# Side-chain requirements of a minibinder against a DUF3892 domain

The surface covered by the binder combined a patch of β-strands, one face of a helix and the neighbouring loops of a DUF3892 domain-containing protein from Burkholderiales. It presented aromatic and aliphatic side chains alongside acidic and other polar ones.

Target sequence: MAVYLQCVAKRMRGGYKHEHIHILWWVQVVDGKPTNETGFSTKEQLIDFVESSGPHALWCPAAKPGQPGAWVGVQTLGRKKYLQAYRDGRPTEDLLGLPDK

Starting 64-residue minibinder: SDREIGEALKRFLRRFFLKAADDGFRPDEAVLERILRLFEREVGDEEVQRELREFYRRLLEAAA

Modelled complex:
Amino acid sequence: MAVYLQCVAKRMRGGYKHEHIHILWWVQVVDGKPTNETGFSTKEQLIDFVESSGPHALWCPAAKPGQPGAWVGVQTLGRKKYLQAYRDGRPTEDLLGLPDK
Amino acid sequence: SDREIGEALKRFLRRFFLKAADDGFRPDEAVLERILRLFEREVGDEEVQRELREFYRRLLEAAA
């Protein structure tokens, strides 16, 4: 049994890179099936969520159809943290491929 | 609106607690308190703040 949040859309602020993701919209997933529980959170809230809840808390669908998605982790650059999707231990661009809202 | 942001945070807090329970442990209260304090610094509507704190207290009690 797996409970996690799946990213569905983003809002960028101040740029076009991962560190500029400001808000993510999400849907709760239970046992691989999205539920009707949805919401949005700031990147700071989601960083805390991922760091507290572990590597399988926040999921991002693949930017391109037919590819697997990626789990979202936290990357540190200096004193700043940002959300970054990873697949097989390697960073992906999947978060930047989310629809803008 | 401040109320919209407060409702969004309530939904997120439920997910935080649900994820912890599914994984077999209690959520980190120090992290949750930080999230609430940052919200209160940015959202000044005192009624929204009070409702959020009451909501959080109920989540803590339910997880006990």

The binder's first helix lay across target residues V3, L5, W26 and F40 in the strands and F49 in the helix, while its second helix met target D48. All structures and binding outcomes described here came from computation, not from experiment. Each trial was compared with its parent, the best design up to that point, and edits always refer to binder positions.

## 1. R15H

R15, in the binder's first helix, rested against target L5, W26, Q28 and E37, forming a hydrogen bond with Q28 and a salt bridge with E37. For binding to the target, R15H was predicted to be strongly detrimental. The variant could not be placed reliably. A rigid, polar imidazole may have suited this partly hydrophobic site poorly.

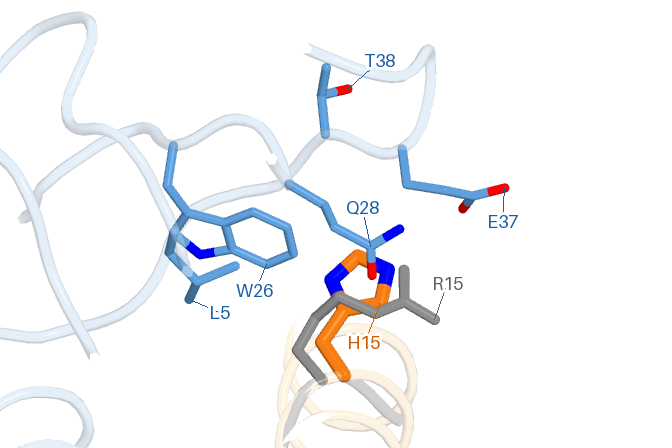
R15H is overlaid on the parent's pose, with the old side chain in gray, the new one in orange and target L5, W26, Q28 and E37 in blue. Only one of the repeated predictions is pictured each time, with dashes for its possible hydrogen bonds; the text follows the consensus of the predictions, so the two can differ.

## 2. F12Y/D22P

In the first helix, F12 contacted target S41, Q45 and F49, while D22 touched target M1 and V3 and hydrogen-bonded to the V3 backbone. The modelled complex bearing F12Y/D22P was likely much looser than the parent's. No dependable pose emerged. Either a buried hydroxyl or a proline-distorted helix could have been responsible.

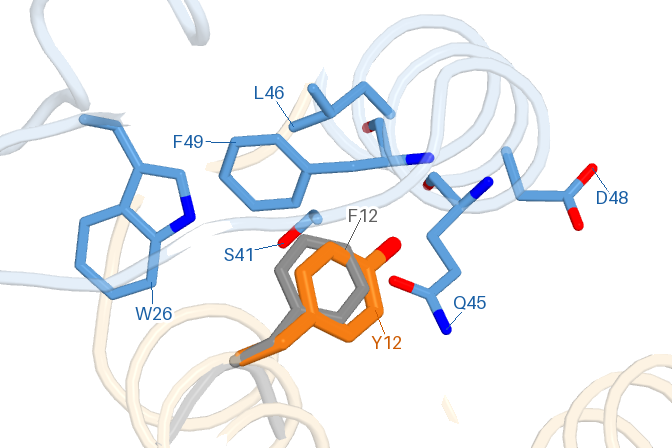
F12Y is shown in the parent's pose among target S41, Q45 and F49.

## 3. R11Q

R11, also in the first helix, hydrogen-bonded to the backbone of target T38. The R11Q substitution sharply reduced predicted affinity. Its contacts remained uncertain, but the shorter, uncharged glutamine may have been unable to reach that strand.

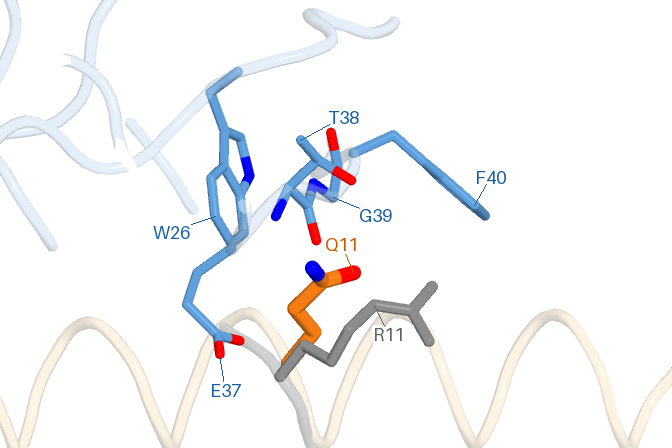
R11Q is superimposed on the parent's pose beside target E37, T38 and G39.

## 4. K19G

From the first helix, K19 lay against target F49 and A57 and hydrogen-bonded to the backbones of target V3 and H56. Carrying K19G, the binder was expected to bind far worse than the parent. It found no well-defined position. Glycine offers neither the hydrocarbon stem nor the amino group of lysine, and it probably weakened the helix too.

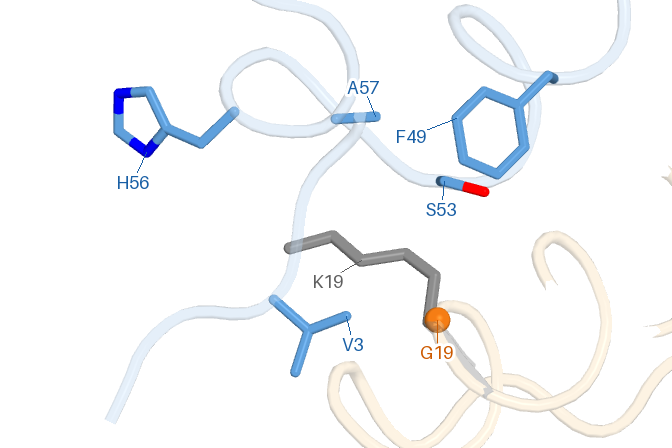
K19G is mapped onto the parent's pose near target V3, F49, H56 and A57.

## 5. R15L/F16I

This pair replaced R15, which spanned target L5, W26, Q28 and E37, and its neighbour F16, which contacted target F49 and S52. Against the parent, R15L/F16I lost heavily on computed binding. No trustworthy arrangement was obtained. Exchanging an aromatic ring for β-branched isoleucine may have spoiled packing against target F49, although the effects of the two edits could not be separated.

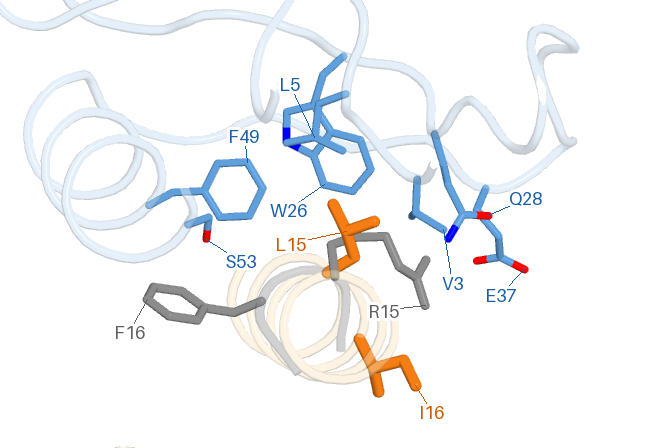
R15L/F16I is shown with target L5, W26, Q28, E37 and F49.

## 6. A8Y

A8, early in the first helix, set its methyl group against target F40. With A8Y applied, predicted binding fell steeply. The binding geometry was unresolved, but a plausible explanation is that the helix passed too close to the strand to accommodate tyrosine.

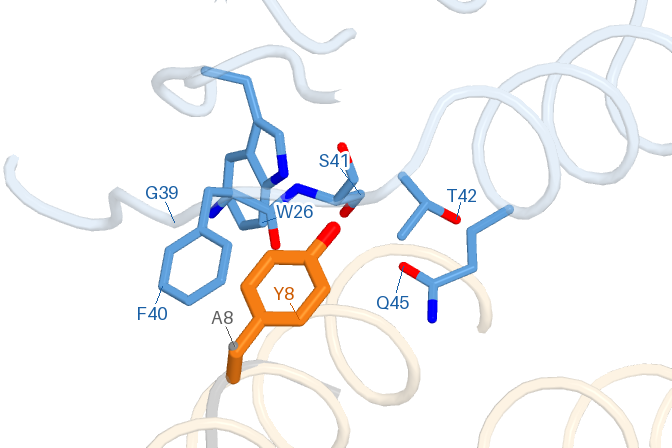
A8Y is overlaid on the parent's pose beside target G39, F40 and S41.

## 7. F25R

F25, in the loop after the first helix, only grazed target S52. For binding to the target, F25R was predicted to be beneficial. R25 donated a hydrogen bond to the backbone of target S52, near the end of the target helix. Exposed carbonyls at such a helix end probably suited arginine better than phenylalanine. This variant became the parent.

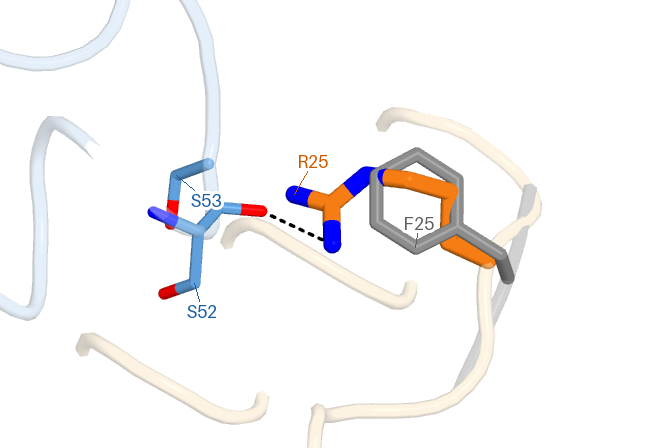
F25R is shown next to target S52 and S53.

## 8. R34G

R34, in the second helix, formed a salt bridge with target D48. The complex bearing R34G was modelled as far looser than that of the parent. The binder's placement became uncertain, perhaps because glycine both removed the charge pair and made the helix more flexible.

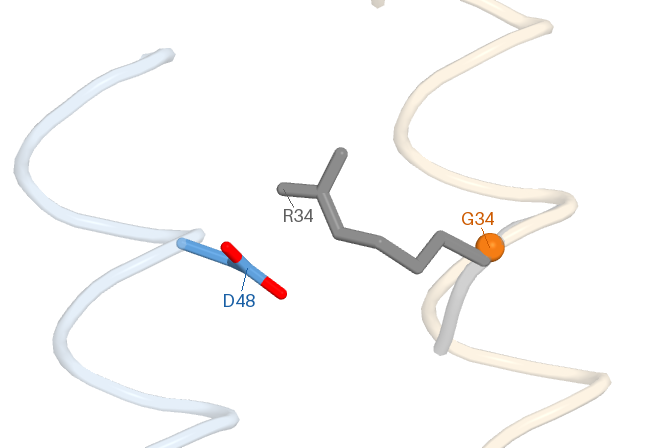
R34G is drawn in the parent's pose opposite target D48.

## 9. R15H/R25H

In the parent, R15 still contacted target L5, W26, Q28 and E37, and R25 bonded to the backbone of target S52. The R15H/R25H substitutions greatly reduced computed affinity. No reliable contacts could be assigned. Because R15H had been damaging alone, it may have accounted for the loss, leaving the effect of R25H unknown.

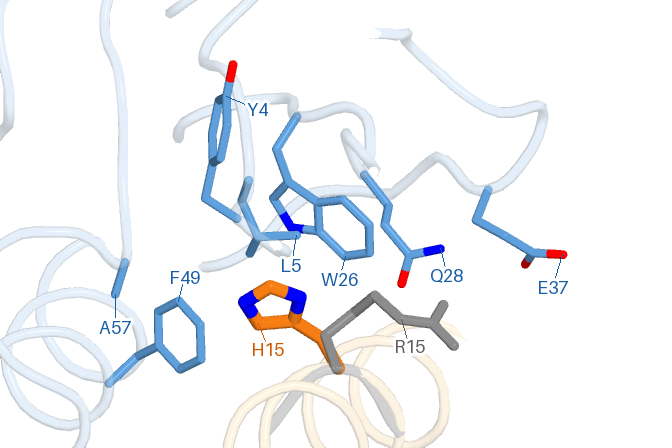
R15H is superimposed on the parent's pose among target L5, W26, Q28 and E37.

## 10. D22A

Late in the first helix, D22 lay against target M1 and V3 and hydrogen-bonded to the V3 backbone. Carrying D22A, the binder was predicted to bind better than the parent. A22 lost the hydrogen bond but stayed against target V3, which binder K19 now touched as well. Alanine favours helices and costs less to desolvate than aspartate, which may have outweighed the lost bond. D22A was carried forward with F25R.

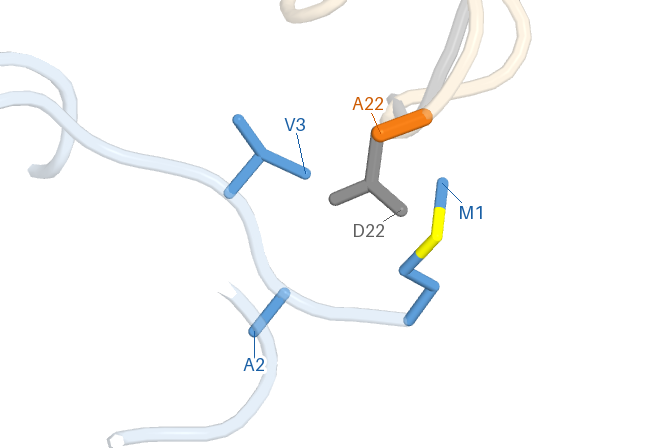
D22A is shown beside target M1, A2 and V3.

## 11. E4F

E4, near the start of the first helix, made only glancing contact with target F40. Against the parent, E4F lost by a wide margin on predicted binding. The variant had no credible pose, and so marginal a contact did not explain so large a loss.

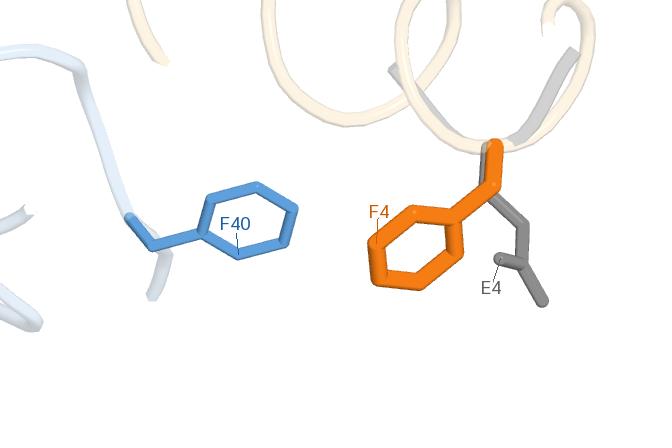
E4F is mapped onto the parent's pose near target F40.

## 12. R15V/L38R

R15 covered target L5 and W26, with its hydrogen bond to Q28 and salt bridge to E37 intact, whereas L38, in the second helix, had no lasting target contact. With R15V/L38R applied, predicted binding went up.

V15 gave up the polar bonds but still nestled against target L5, W26 and Q28. R38 leaned on target E44 and formed a salt bridge with target D48. Elsewhere, binder R11 gained contact with target E37 and recovered its hydrogen bond to the T38 backbone, while binder F12 reached target L5. Valine plausibly preserved the nonpolar packing as R38 complemented the acidic helix face, although neither edit could be credited alone. Both joined the parent.

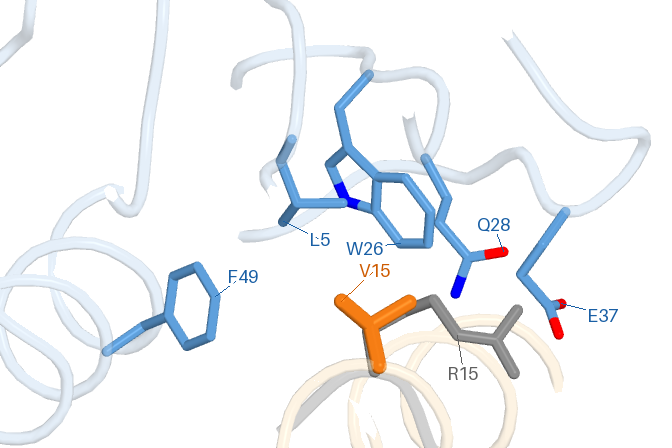
R15V is shown among target L5, W26, Q28 and E37.

## 13. E4Y/A8W

Both first-helix positions faced target F40, which E4 merely brushed and A8 contacted directly. The complex bearing E4Y/A8W was expected to be much looser than the parent's. No convincing pose was found. The result echoed E4F and A8Y, suggesting that this end of the helix tolerated large aromatic groups poorly.

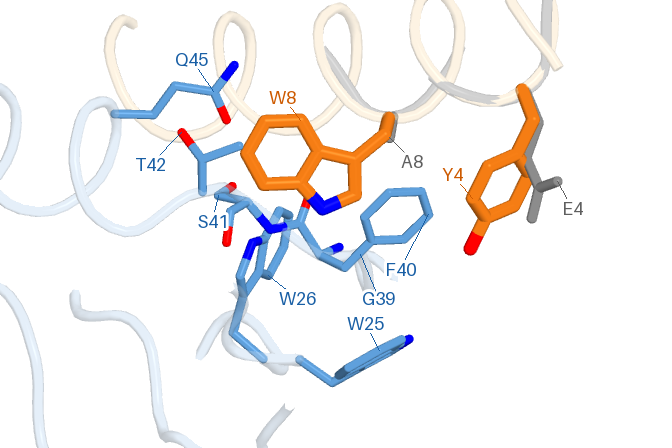
E4Y/A8W is overlaid on the parent's pose near target G39, F40 and S41.

## 14. L18R

L18, in the first helix, made hydrophobic contact with target V3. The L18R substitution was approximately neutral with respect to predicted affinity. R18 instead lay against target Q28, hydrogen-bonded to it and formed a salt bridge with target E37. These polar gains apparently only offset the lost packing, and the parent kept L18.

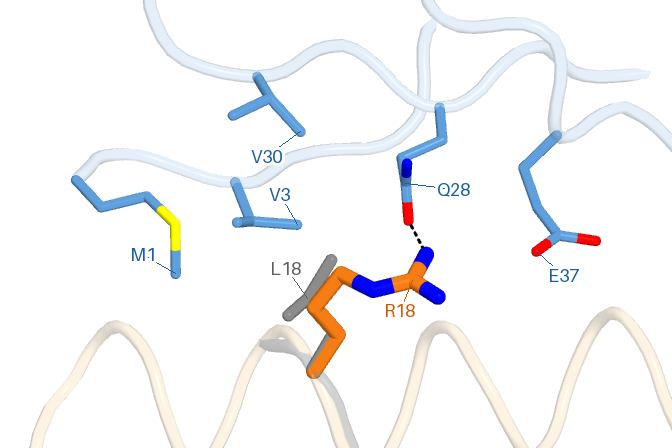
L18R is shown with target V3, Q28 and E37.

## 15. L9G/D28L

L9, in the first helix, lightly touched target Q45, and D28, in the loop, skimmed target S52. Carrying L9G/D28L, the binder was modelled to bind far worse than the parent. G9 had no persistent target contact, and L28 remained at the fringe of target S52. Binder F12 lost target L5 and gained L46, while binder F39 met target Q45. Glycine may have loosened the binder's own helical packing and shifted the interface, though its effect was not isolated.

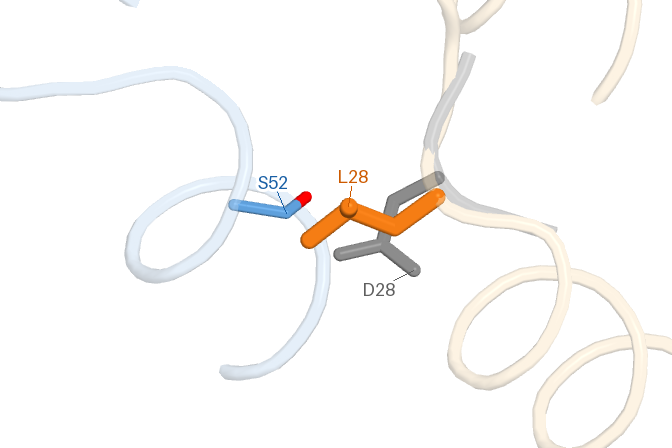
D28L is shown beside target S52.

## 16. L9P/R38T

This pair altered L9, with its faint contact to target Q45, and R38, which engaged target E44 and D48. Against the parent, L9P/R38T lost substantially on computed binding. P9 made no stable target contact, and T38 only grazed target Q45. Binder F12 again lost target L5, while binder V15, R25 and F39 gained contact with target F49, S53 and Q45, respectively. A proline-disrupted helix, the missing salt bridge or both probably outweighed these additions.

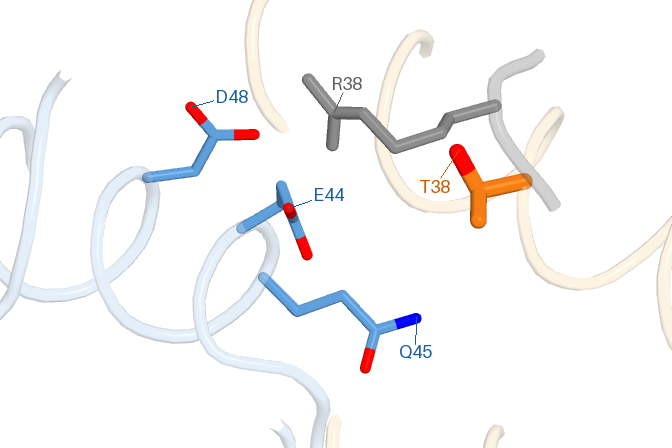
R38T is shown with target E44, Q45 and D48.

## 17. D28H

The loop residue D28 was only just in contact with target S52. With D28H applied, predicted binding stayed essentially flat. H28 rested more fully against that serine, but such a peripheral contact probably contributed little. The edit was not retained.

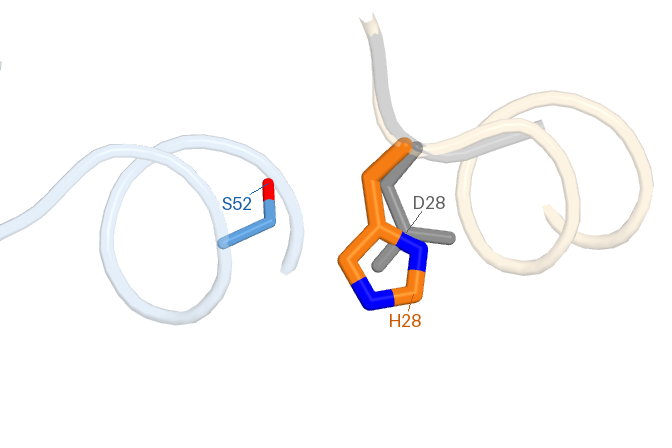
D28H is shown next to target S52.

## The best design and the preferences of the target

The best design was that of trial 12, which carried R15V/D22A/F25R/L38R and was predicted to bind far better than the starting design, with a confidently modelled interface.

Final sequence: SDREIGEALKRFLRVFFLKAAADGRRPDEAVLERILRRFEREVGDEEVQRELREFYRRLLEAAA

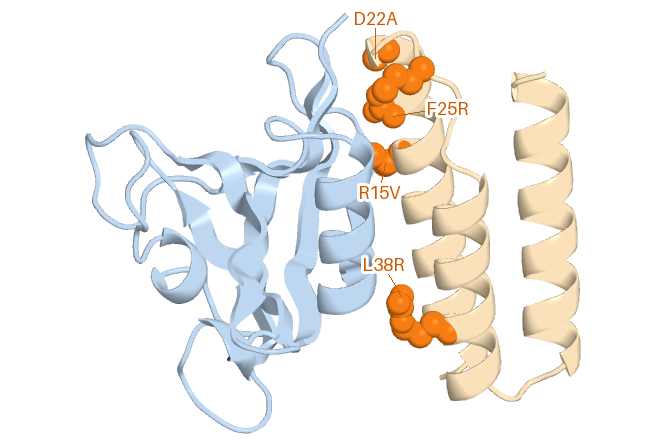
The final complex is shown with the target in pale blue, the binder in pale orange and the R15V/D22A/F25R/L38R side chains as orange spheres.

The predictions favoured a first helix with a closely fitting nonpolar face. In the best design, the small A8 sat against target F40, the aromatic F12 and F16 met target F49, V15 covered target L5 and W26, and L18 and A22 contacted target V3. Arginine served about as well as leucine at position 18. Long basic side chains were preferred where the target offered backbone groups, with R11 reaching target T38 and K19 reaching target V3 and H56. Arginine was also preferred to phenylalanine at position 25, although its hydrogen bond to target S52 was not a steady feature of the final model.

Positive charge complemented the target's acids, with R34 and R38 of the second helix paired to target D48, and binder R14 to target E37. The predictions argued against aromatic residues at binder positions 4 and 8, histidine at 15, and shortening R11, K19 or R34. Every variant that introduced glycine or proline into a helix also fared far worse, although several carried a second edit. Overall, they favoured intact helices with compact hydrophobic packing, bordered by basic side chains able to reach the target's carboxylates and backbone carbonyls.